# Mutating an antibody Fv against the ubiquitin-like domain of dph1

The target was the ubiquitin-like domain of deubiquitination-protection protein dph1 from Schizosaccharomyces pombe.

Target sequence: MTNISLTIKAANDQKYAVTVDSESSVLALKEAIAPVADIEKERQRLIYAGRVLKDEESLKTYKIQDGHSIHLVKTLGQ

Starting Fv: VH: QVQLVQSGAEVKKPGSSVKVSCKASGGTFSKLHISWVRQAPGQGLEWMGSIKVINDLTNYAQKFQGRVTITADESTSTAYMELSSLRSEDTAVYYCARLFELRFDHWGQGTLVTVSS VL: DIQMTQSPSSVSASVGDRVTITCRASQGVYYLLNWYQQKPGKAPKLLIYAASKLQSGVPSRFSGSGSGTDFTLTISSLQPEDFATYYCQQQFDGSTFGQGTKVEIK

Residues are numbered sequentially along each chain. H: and L: mark the binder's heavy and light chains, and target residues have no prefix. All structures were computed, and every statement about binding is a prediction from a modeled interface, not a measurement.

The site covered a strand surface including Lys9, Arg45, Ile47, His71 and Val73, the loop from Tyr48 to Val52, and nearby Lys63. CDR-H2 lay against Tyr48, Ala49 and Lys63, CDR-H3 against Lys9 and His71, CDR-L1 around Val73, and CDR-L3 along Ile47, Gly50 and Val52. Each mutant was built on the incumbent, the best design so far.

## 1. H:N55M and L:Y31L

H:N55M with L:Y31L greatly impaired predicted binding. H:Asn55 in CDR-H2 had hydrogen-bonded to Tyr48 and the Lys63 backbone, while L:Tyr31 in CDR-L1 had rested on Ala11 and Val73. The mutant had no reliable pose. Methionine lacks the amide's hydrogen-bonding groups, but either mutation could have been responsible.

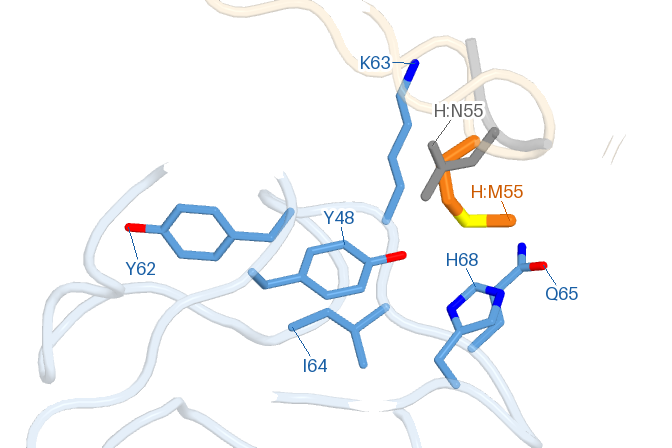
H:N55M near Tyr48 and Lys63, with the old side chain gray, the new one orange and target residues blue. Each close-up shows one of several predicted models, with close polar atoms joined by dashes; a bond that most other predictions lack is treated as absent in the text.

## 2. H:L57F

Relative to the incumbent, H:L57F made an equivalent predicted binder. Leucine at this CDR-H2 position had touched Tyr48, Ala49 and Lys63; phenylalanine kept Ala49 and exchanged the others for Arg51 and Tyr62. The ring apparently traded one patch for a comparable one, and the incumbent stayed.

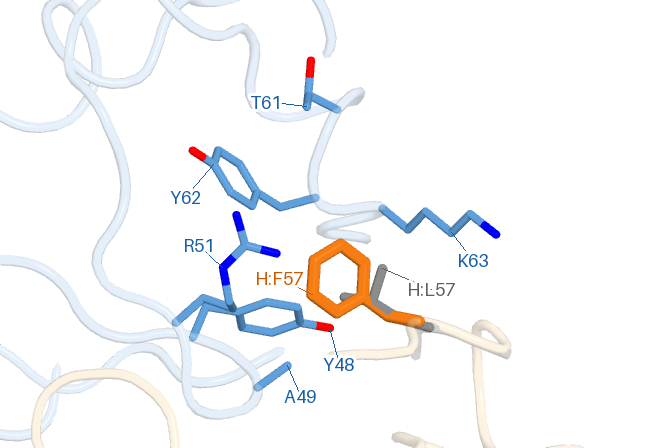
H:L57F among Tyr48, Ala49, Arg51, Tyr62 and Lys63.

## 3. H:L102S

H:L102S left the binder far inferior to the incumbent in modeled binding. H:Leu102 in CDR-H3 had lain against His71, and with serine no dependable pose emerged. A small polar side chain probably could not replace that nonpolar cover.

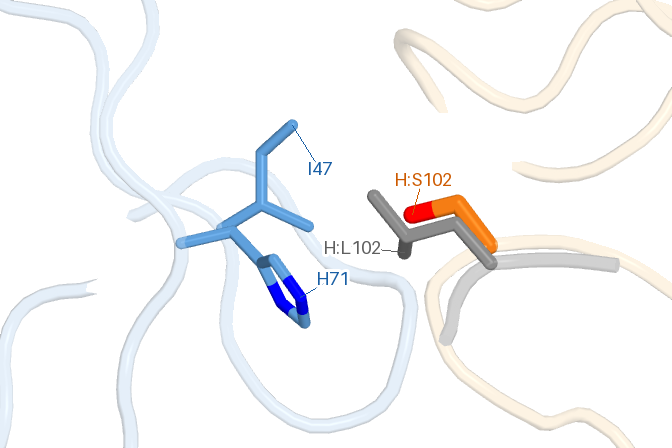
H:L102S beside Ile47 and His71, with the mutant overlaid on the incumbent's pose.

## 4. L:Y30D and L:G94S

For L:Y30D with L:G94S, the predicted consequence was a large loss. L:Tyr30 in CDR-L1 had spanned Arg45, Val73 and Thr75, whereas aspartate reached only Val73. In CDR-L3, L:Ser94 kept glycine's backbone hydrogen bond to Gly50. Elsewhere, L:Tyr31 left Ala11, L:Phe92 left Ile47, and L:Asp93 lost its bond to Val52. Removing the broad ring may have loosened the light chain's hold, though neither mutation was tested alone.

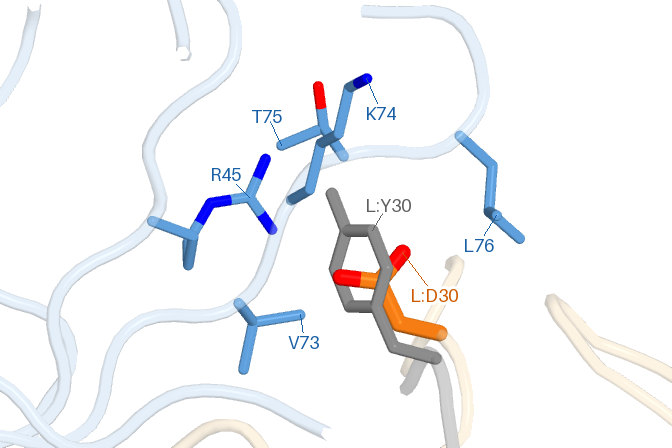
L:Y30D near Arg45, Val73 and Thr75.

## 5. L:D93F

With L:D93F introduced, predicted affinity fell sharply. L:Asp93 in CDR-L3 had touched Val52 and hydrogen-bonded to its backbone. The mutant could not be placed with confidence, plausibly because phenylalanine offers no polar group to that backbone.

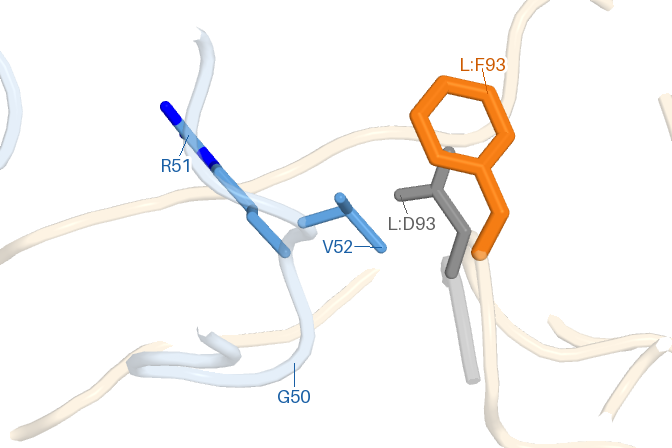
L:D93F beside Gly50, Arg51 and Val52, with the mutant overlaid on the incumbent's pose.

## 6. H:N59Q and L:F92Y

The mutant carrying H:N59Q and L:F92Y was computed to perform on par with the incumbent. In CDR-H2, glutamine lay against Arg51 as asparagine had. In CDR-L3, tyrosine retained phenylalanine's contacts with Ile47 and Val52 but not Arg45. Preserving the amide and the ring seemed to suffice, and neither mutation was kept.

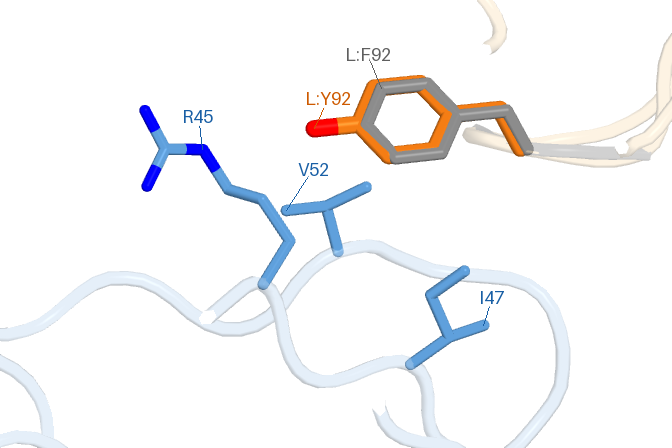
L:F92Y near Arg45, Ile47 and Val52.

## 7. H:E101D and L:Q91R

H:E101D with L:Q91R impaired predicted binding. H:Glu101 in CDR-H3 had formed a salt bridge with Lys9 and a hydrogen bond with His71; the shorter aspartate merely grazed Asn12. In CDR-L3, L:Gln91 had only brushed Gly50, while arginine paired with Asp13. The Fv had adopted a different pose, so the new salt bridge belonged to another arrangement and apparently did not repay what was lost.

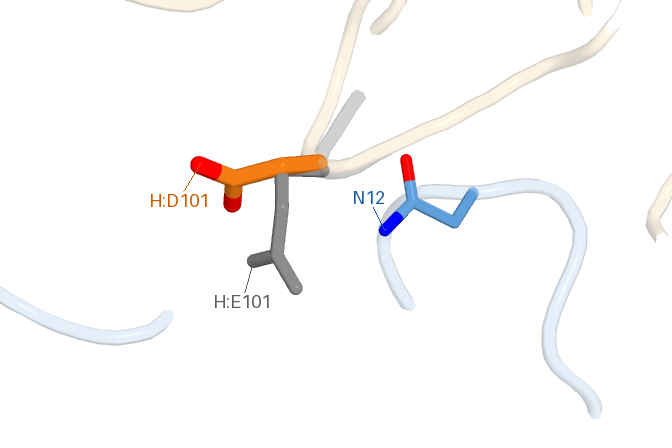
H:E101D near Asn12, with the incumbent overlaid on the mutant's pose.

## 8. H:N55R and H:L57V

Relative to the incumbent, H:N55R with H:L57V made a much poorer predicted binder, with no trustworthy pose. The pair replaced both the amide bonded to Tyr48 and Lys63 and the leucine resting beside it. Arginine may have been too long, or repelled by Lys63, and valine may have been too short; their effects could not be separated.

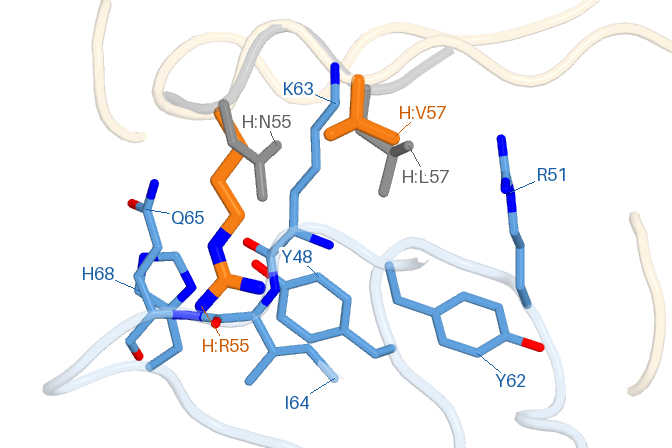
H:N55R and H:L57V near Tyr48, Arg51 and Lys63, with the mutant overlaid on the incumbent's pose.

## 9. L:G94L

L:G94L made the binder superior to the incumbent in modeled binding. Leucine preserved the backbone hydrogen bond to Gly50 and added contact with Arg51, presumably through the nonpolar stretch of that long side chain. H:Asn59 gave up its contact with Arg51 and bonded to the Ala49 backbone, L:Lys53 in CDR-L2 bonded to Asn12, and H:Leu57 left Lys63. Filling space beside Arg51 without disturbing the backbone bond probably explained the gain. This mutant became the incumbent.

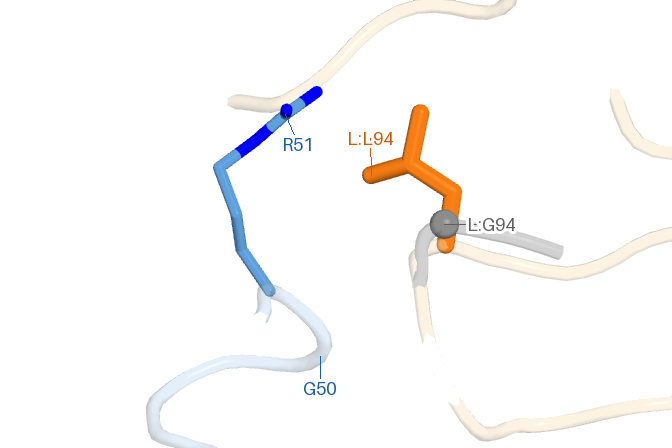
L:G94L beside Gly50 and Arg51.

## 10. H:L102F

The predicted consequence of H:L102F was a large loss. Phenylalanine kept leucine's contact with His71 and added Ile47, and H:Leu57 regained Lys63. However, the H:Glu101 salt bridge to Lys9 disappeared, as did the contacts of L:Leu32 with Val73 and L:Lys53 with Asn12. Taken with the serine mutant, this suggested a tight size requirement, with the ring displacing its neighbors.

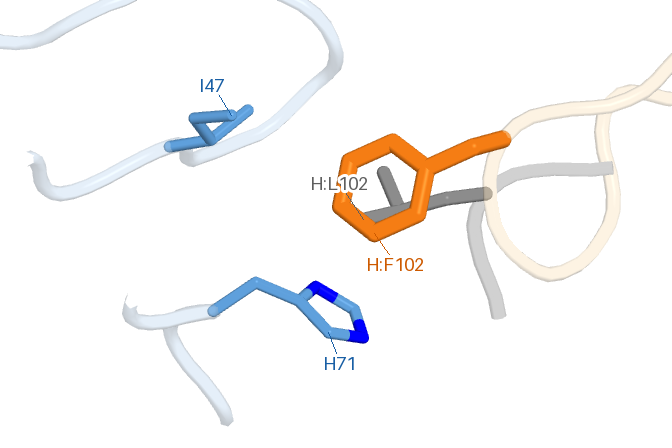
H:L102F beside Ile47 and His71.

## 11. L:L32F

With L:L32F introduced, predicted affinity dropped steeply. Leucine in CDR-L1 had touched Val73, and phenylalanine reached Ile47 as well. Although H:Leu57 regained Lys63, both it and H:Lys52 lost Ala49, and L:Lys53 lost Asn12. Extra bulk over Ile47 may again have unseated other parts of the Fv.

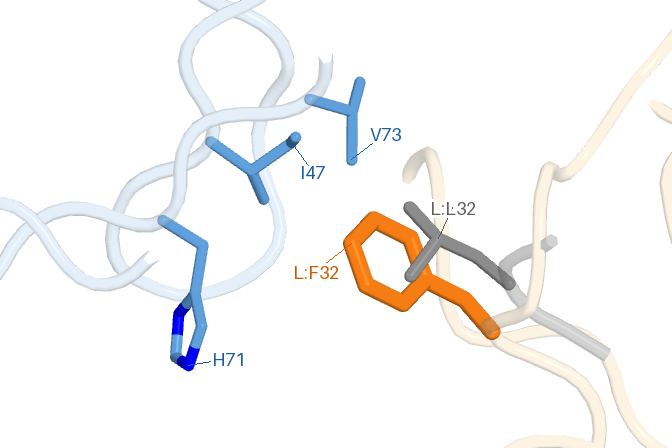
L:L32F near Ile47, His71 and Val73.

## 12. H:L102P and L:L94I

The mutant carrying H:L102P and L:L94I was computed to perform far worse than the incumbent, and its pose was uncertain. The original leucines had covered His71 and Arg51, respectively. Proline could have distorted CDR-H3, and isoleucine, which branches close to the backbone, could have disturbed the bond to Gly50. Neither was examined alone.

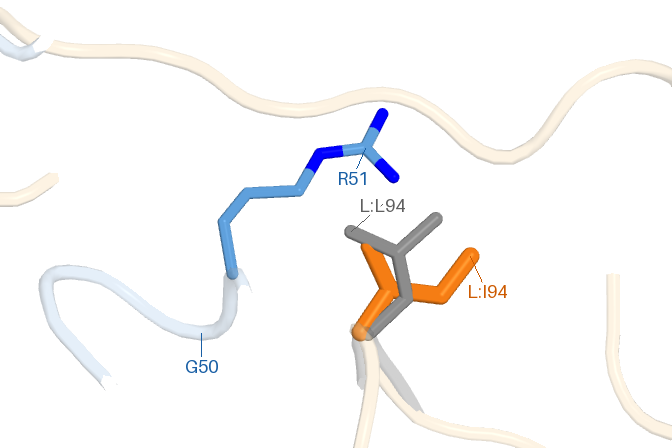
L:L94I beside Gly50 and Arg51.

## 13. L:D93L

L:D93L severely impaired predicted binding, and no convincing pose was found. Leucine resembles aspartate in shape but cannot accept a hydrogen bond from the Val52 backbone. That pointed to lost polarity, more than bulk, as the likely problem here and with phenylalanine.

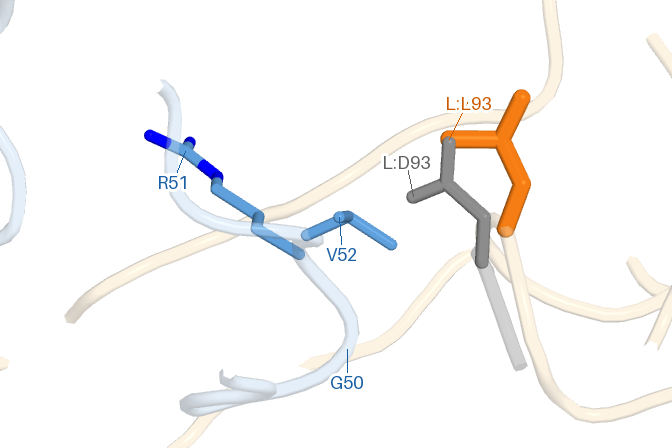
L:D93L beside Gly50, Arg51 and Val52, with the mutant overlaid near the same target loop as in the incumbent.

## 14. H:N55W and L:Y31K

Relative to the incumbent, H:N55W with L:Y31K made a much poorer predicted binder. Tryptophan touched Tyr48, His68 and Ser69 and hydrogen-bonded to His68, but lacked asparagine's bonds to Tyr48 and Lys63. L:Lys31 found no stable partner where tyrosine had met Ala11 and Val73. L:Tyr30 gained a bond to Arg45, while H:Lys52 lost Tyr48 and Ala49 and L:Lys53 lost Asn12. The indole may have displaced CDR-H2, but the missing tyrosine could have mattered as much.

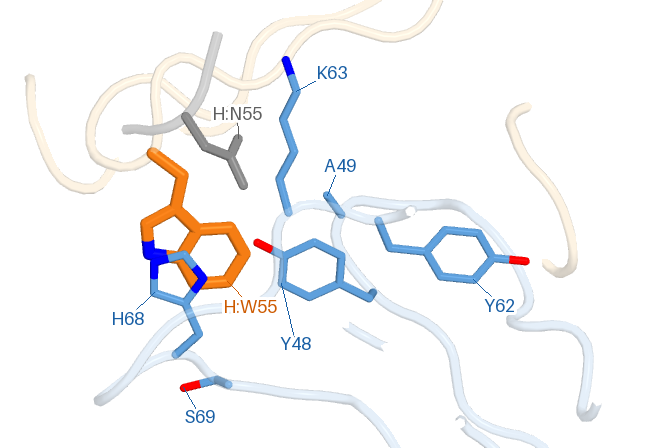
H:N55W among Tyr48, Lys63, His68 and Ser69.

## 15. L:D93M

L:D93M left the binder far inferior in modeled binding, without a reliable pose. Even a flexible, unbranched nonpolar side chain did not substitute for aspartate, reinforcing the inference that the hydrogen bond to the Val52 backbone mattered.

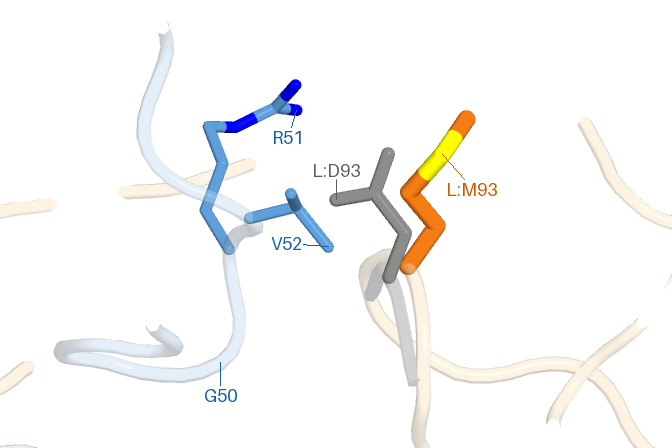
L:D93M beside Gly50, Arg51 and Val52, with the mutant overlaid on the incumbent's pose.

## 16. H:K52L and H:D56G

For H:K52L with H:D56G, the predicted consequence was a gain. Both lay in CDR-H2. Leucine covered Tyr48 and Ala49 as lysine had, but without bringing a charge to that largely nonpolar patch. H:Asp56 had only skimmed Lys63, and glycine made no lasting contact. H:Leu57 regained Lys63, H:Leu102 reached Ile47, and L:Tyr30 bonded to Arg45. Better-matched chemistry, a more pliable loop, or both could have helped. The pair was carried forward as the new incumbent.

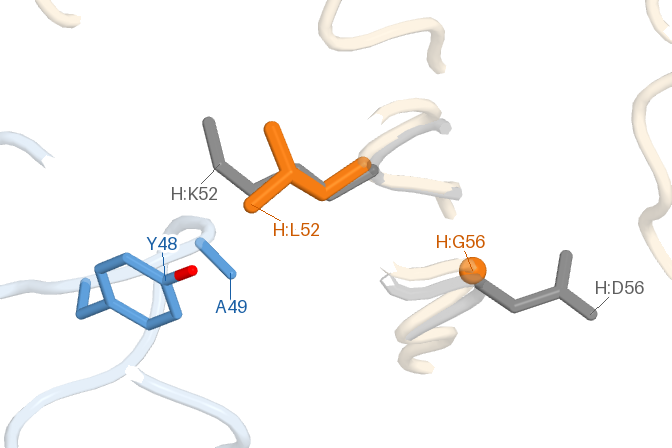
H:K52L and H:D56G with Tyr48 and Ala49.

## 17. H:N59K and L:L94F

With H:N59K and L:L94F introduced, predicted affinity fell sharply. In the incumbent, H:Asn59 had hydrogen-bonded to Arg51 and the Ala49 backbone. Lysine still touched Arg51 but lost those bonds and placed a like charge beside it. L:Phe94 kept the backbone bond to Gly50 but not leucine's contact with Arg51. Repulsion and lost packing were both plausible causes.

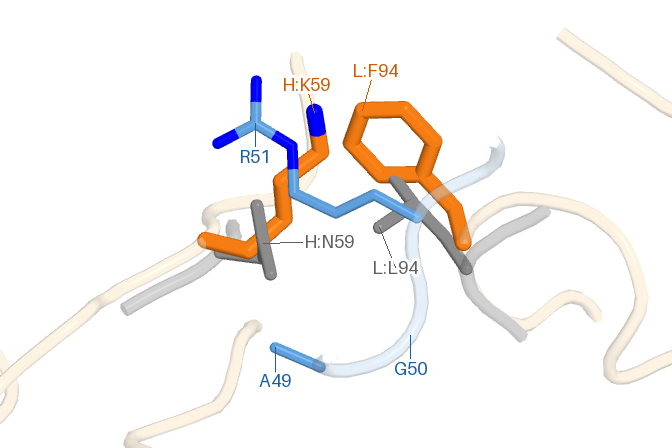
H:N59K and L:L94F near Ala49, Gly50 and Arg51.

## The final design

The best design was mutant 16, carrying L:G94L, H:K52L and H:D56G. It was predicted to bind better than the starting Fv, with a confidently modeled interface.

Final Fv: VH: QVQLVQSGAEVKKPGSSVKVSCKASGGTFSKLHISWVRQAPGQGLEWMGSILVINGLTNYAQKFQGRVTITADESTSTAYMELSSLRSEDTAVYYCARLFELRFDHWGQGTLVTVSS VL: DIQMTQSPSSVSASVGDRVTITCRASQGVYYLLNWYQQKPGKAPKLLIYAASKLQSGVPSRFSGSGSGTDFTLTISSLQPEDFATYYCQQQFDLSTFGQGTKVEIK

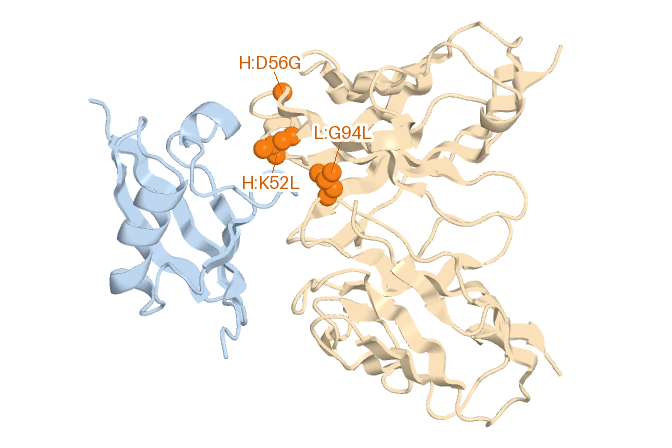
The final complex, with the target pale blue, the binder pale orange and side chains differing from the start as orange spheres.

## What this target wants from a binder

The predictions favored precise polar contacts around moderately sized nonpolar side chains. The clearest preferences were for L:Asp93 at the Val52 backbone, H:Leu102 over Ile47 and His71, L:Leu32 on Val73, and L:Leu94 against Arg51 with its backbone bonded to Gly50.

Paired mutations gave less direct support for H:Asn55 at Tyr48 and Lys63, H:Glu101 at Lys9 and His71, L:Tyr30 and L:Tyr31 around Val73, and H:Leu52 on Tyr48 and Ala49 together with H:Gly56. There was some latitude: H:57 accepted leucine or phenylalanine, and a longer amide at H:59 was tolerated alongside tyrosine at L:92.

The models argued against nonpolar replacements for L:Asp93, serine at H:102, phenylalanine at H:102 or L:32 and, more tentatively, positive charge beside Arg51 or Lys63. A new local contact was no advantage when contacts elsewhere were lost to make room for it.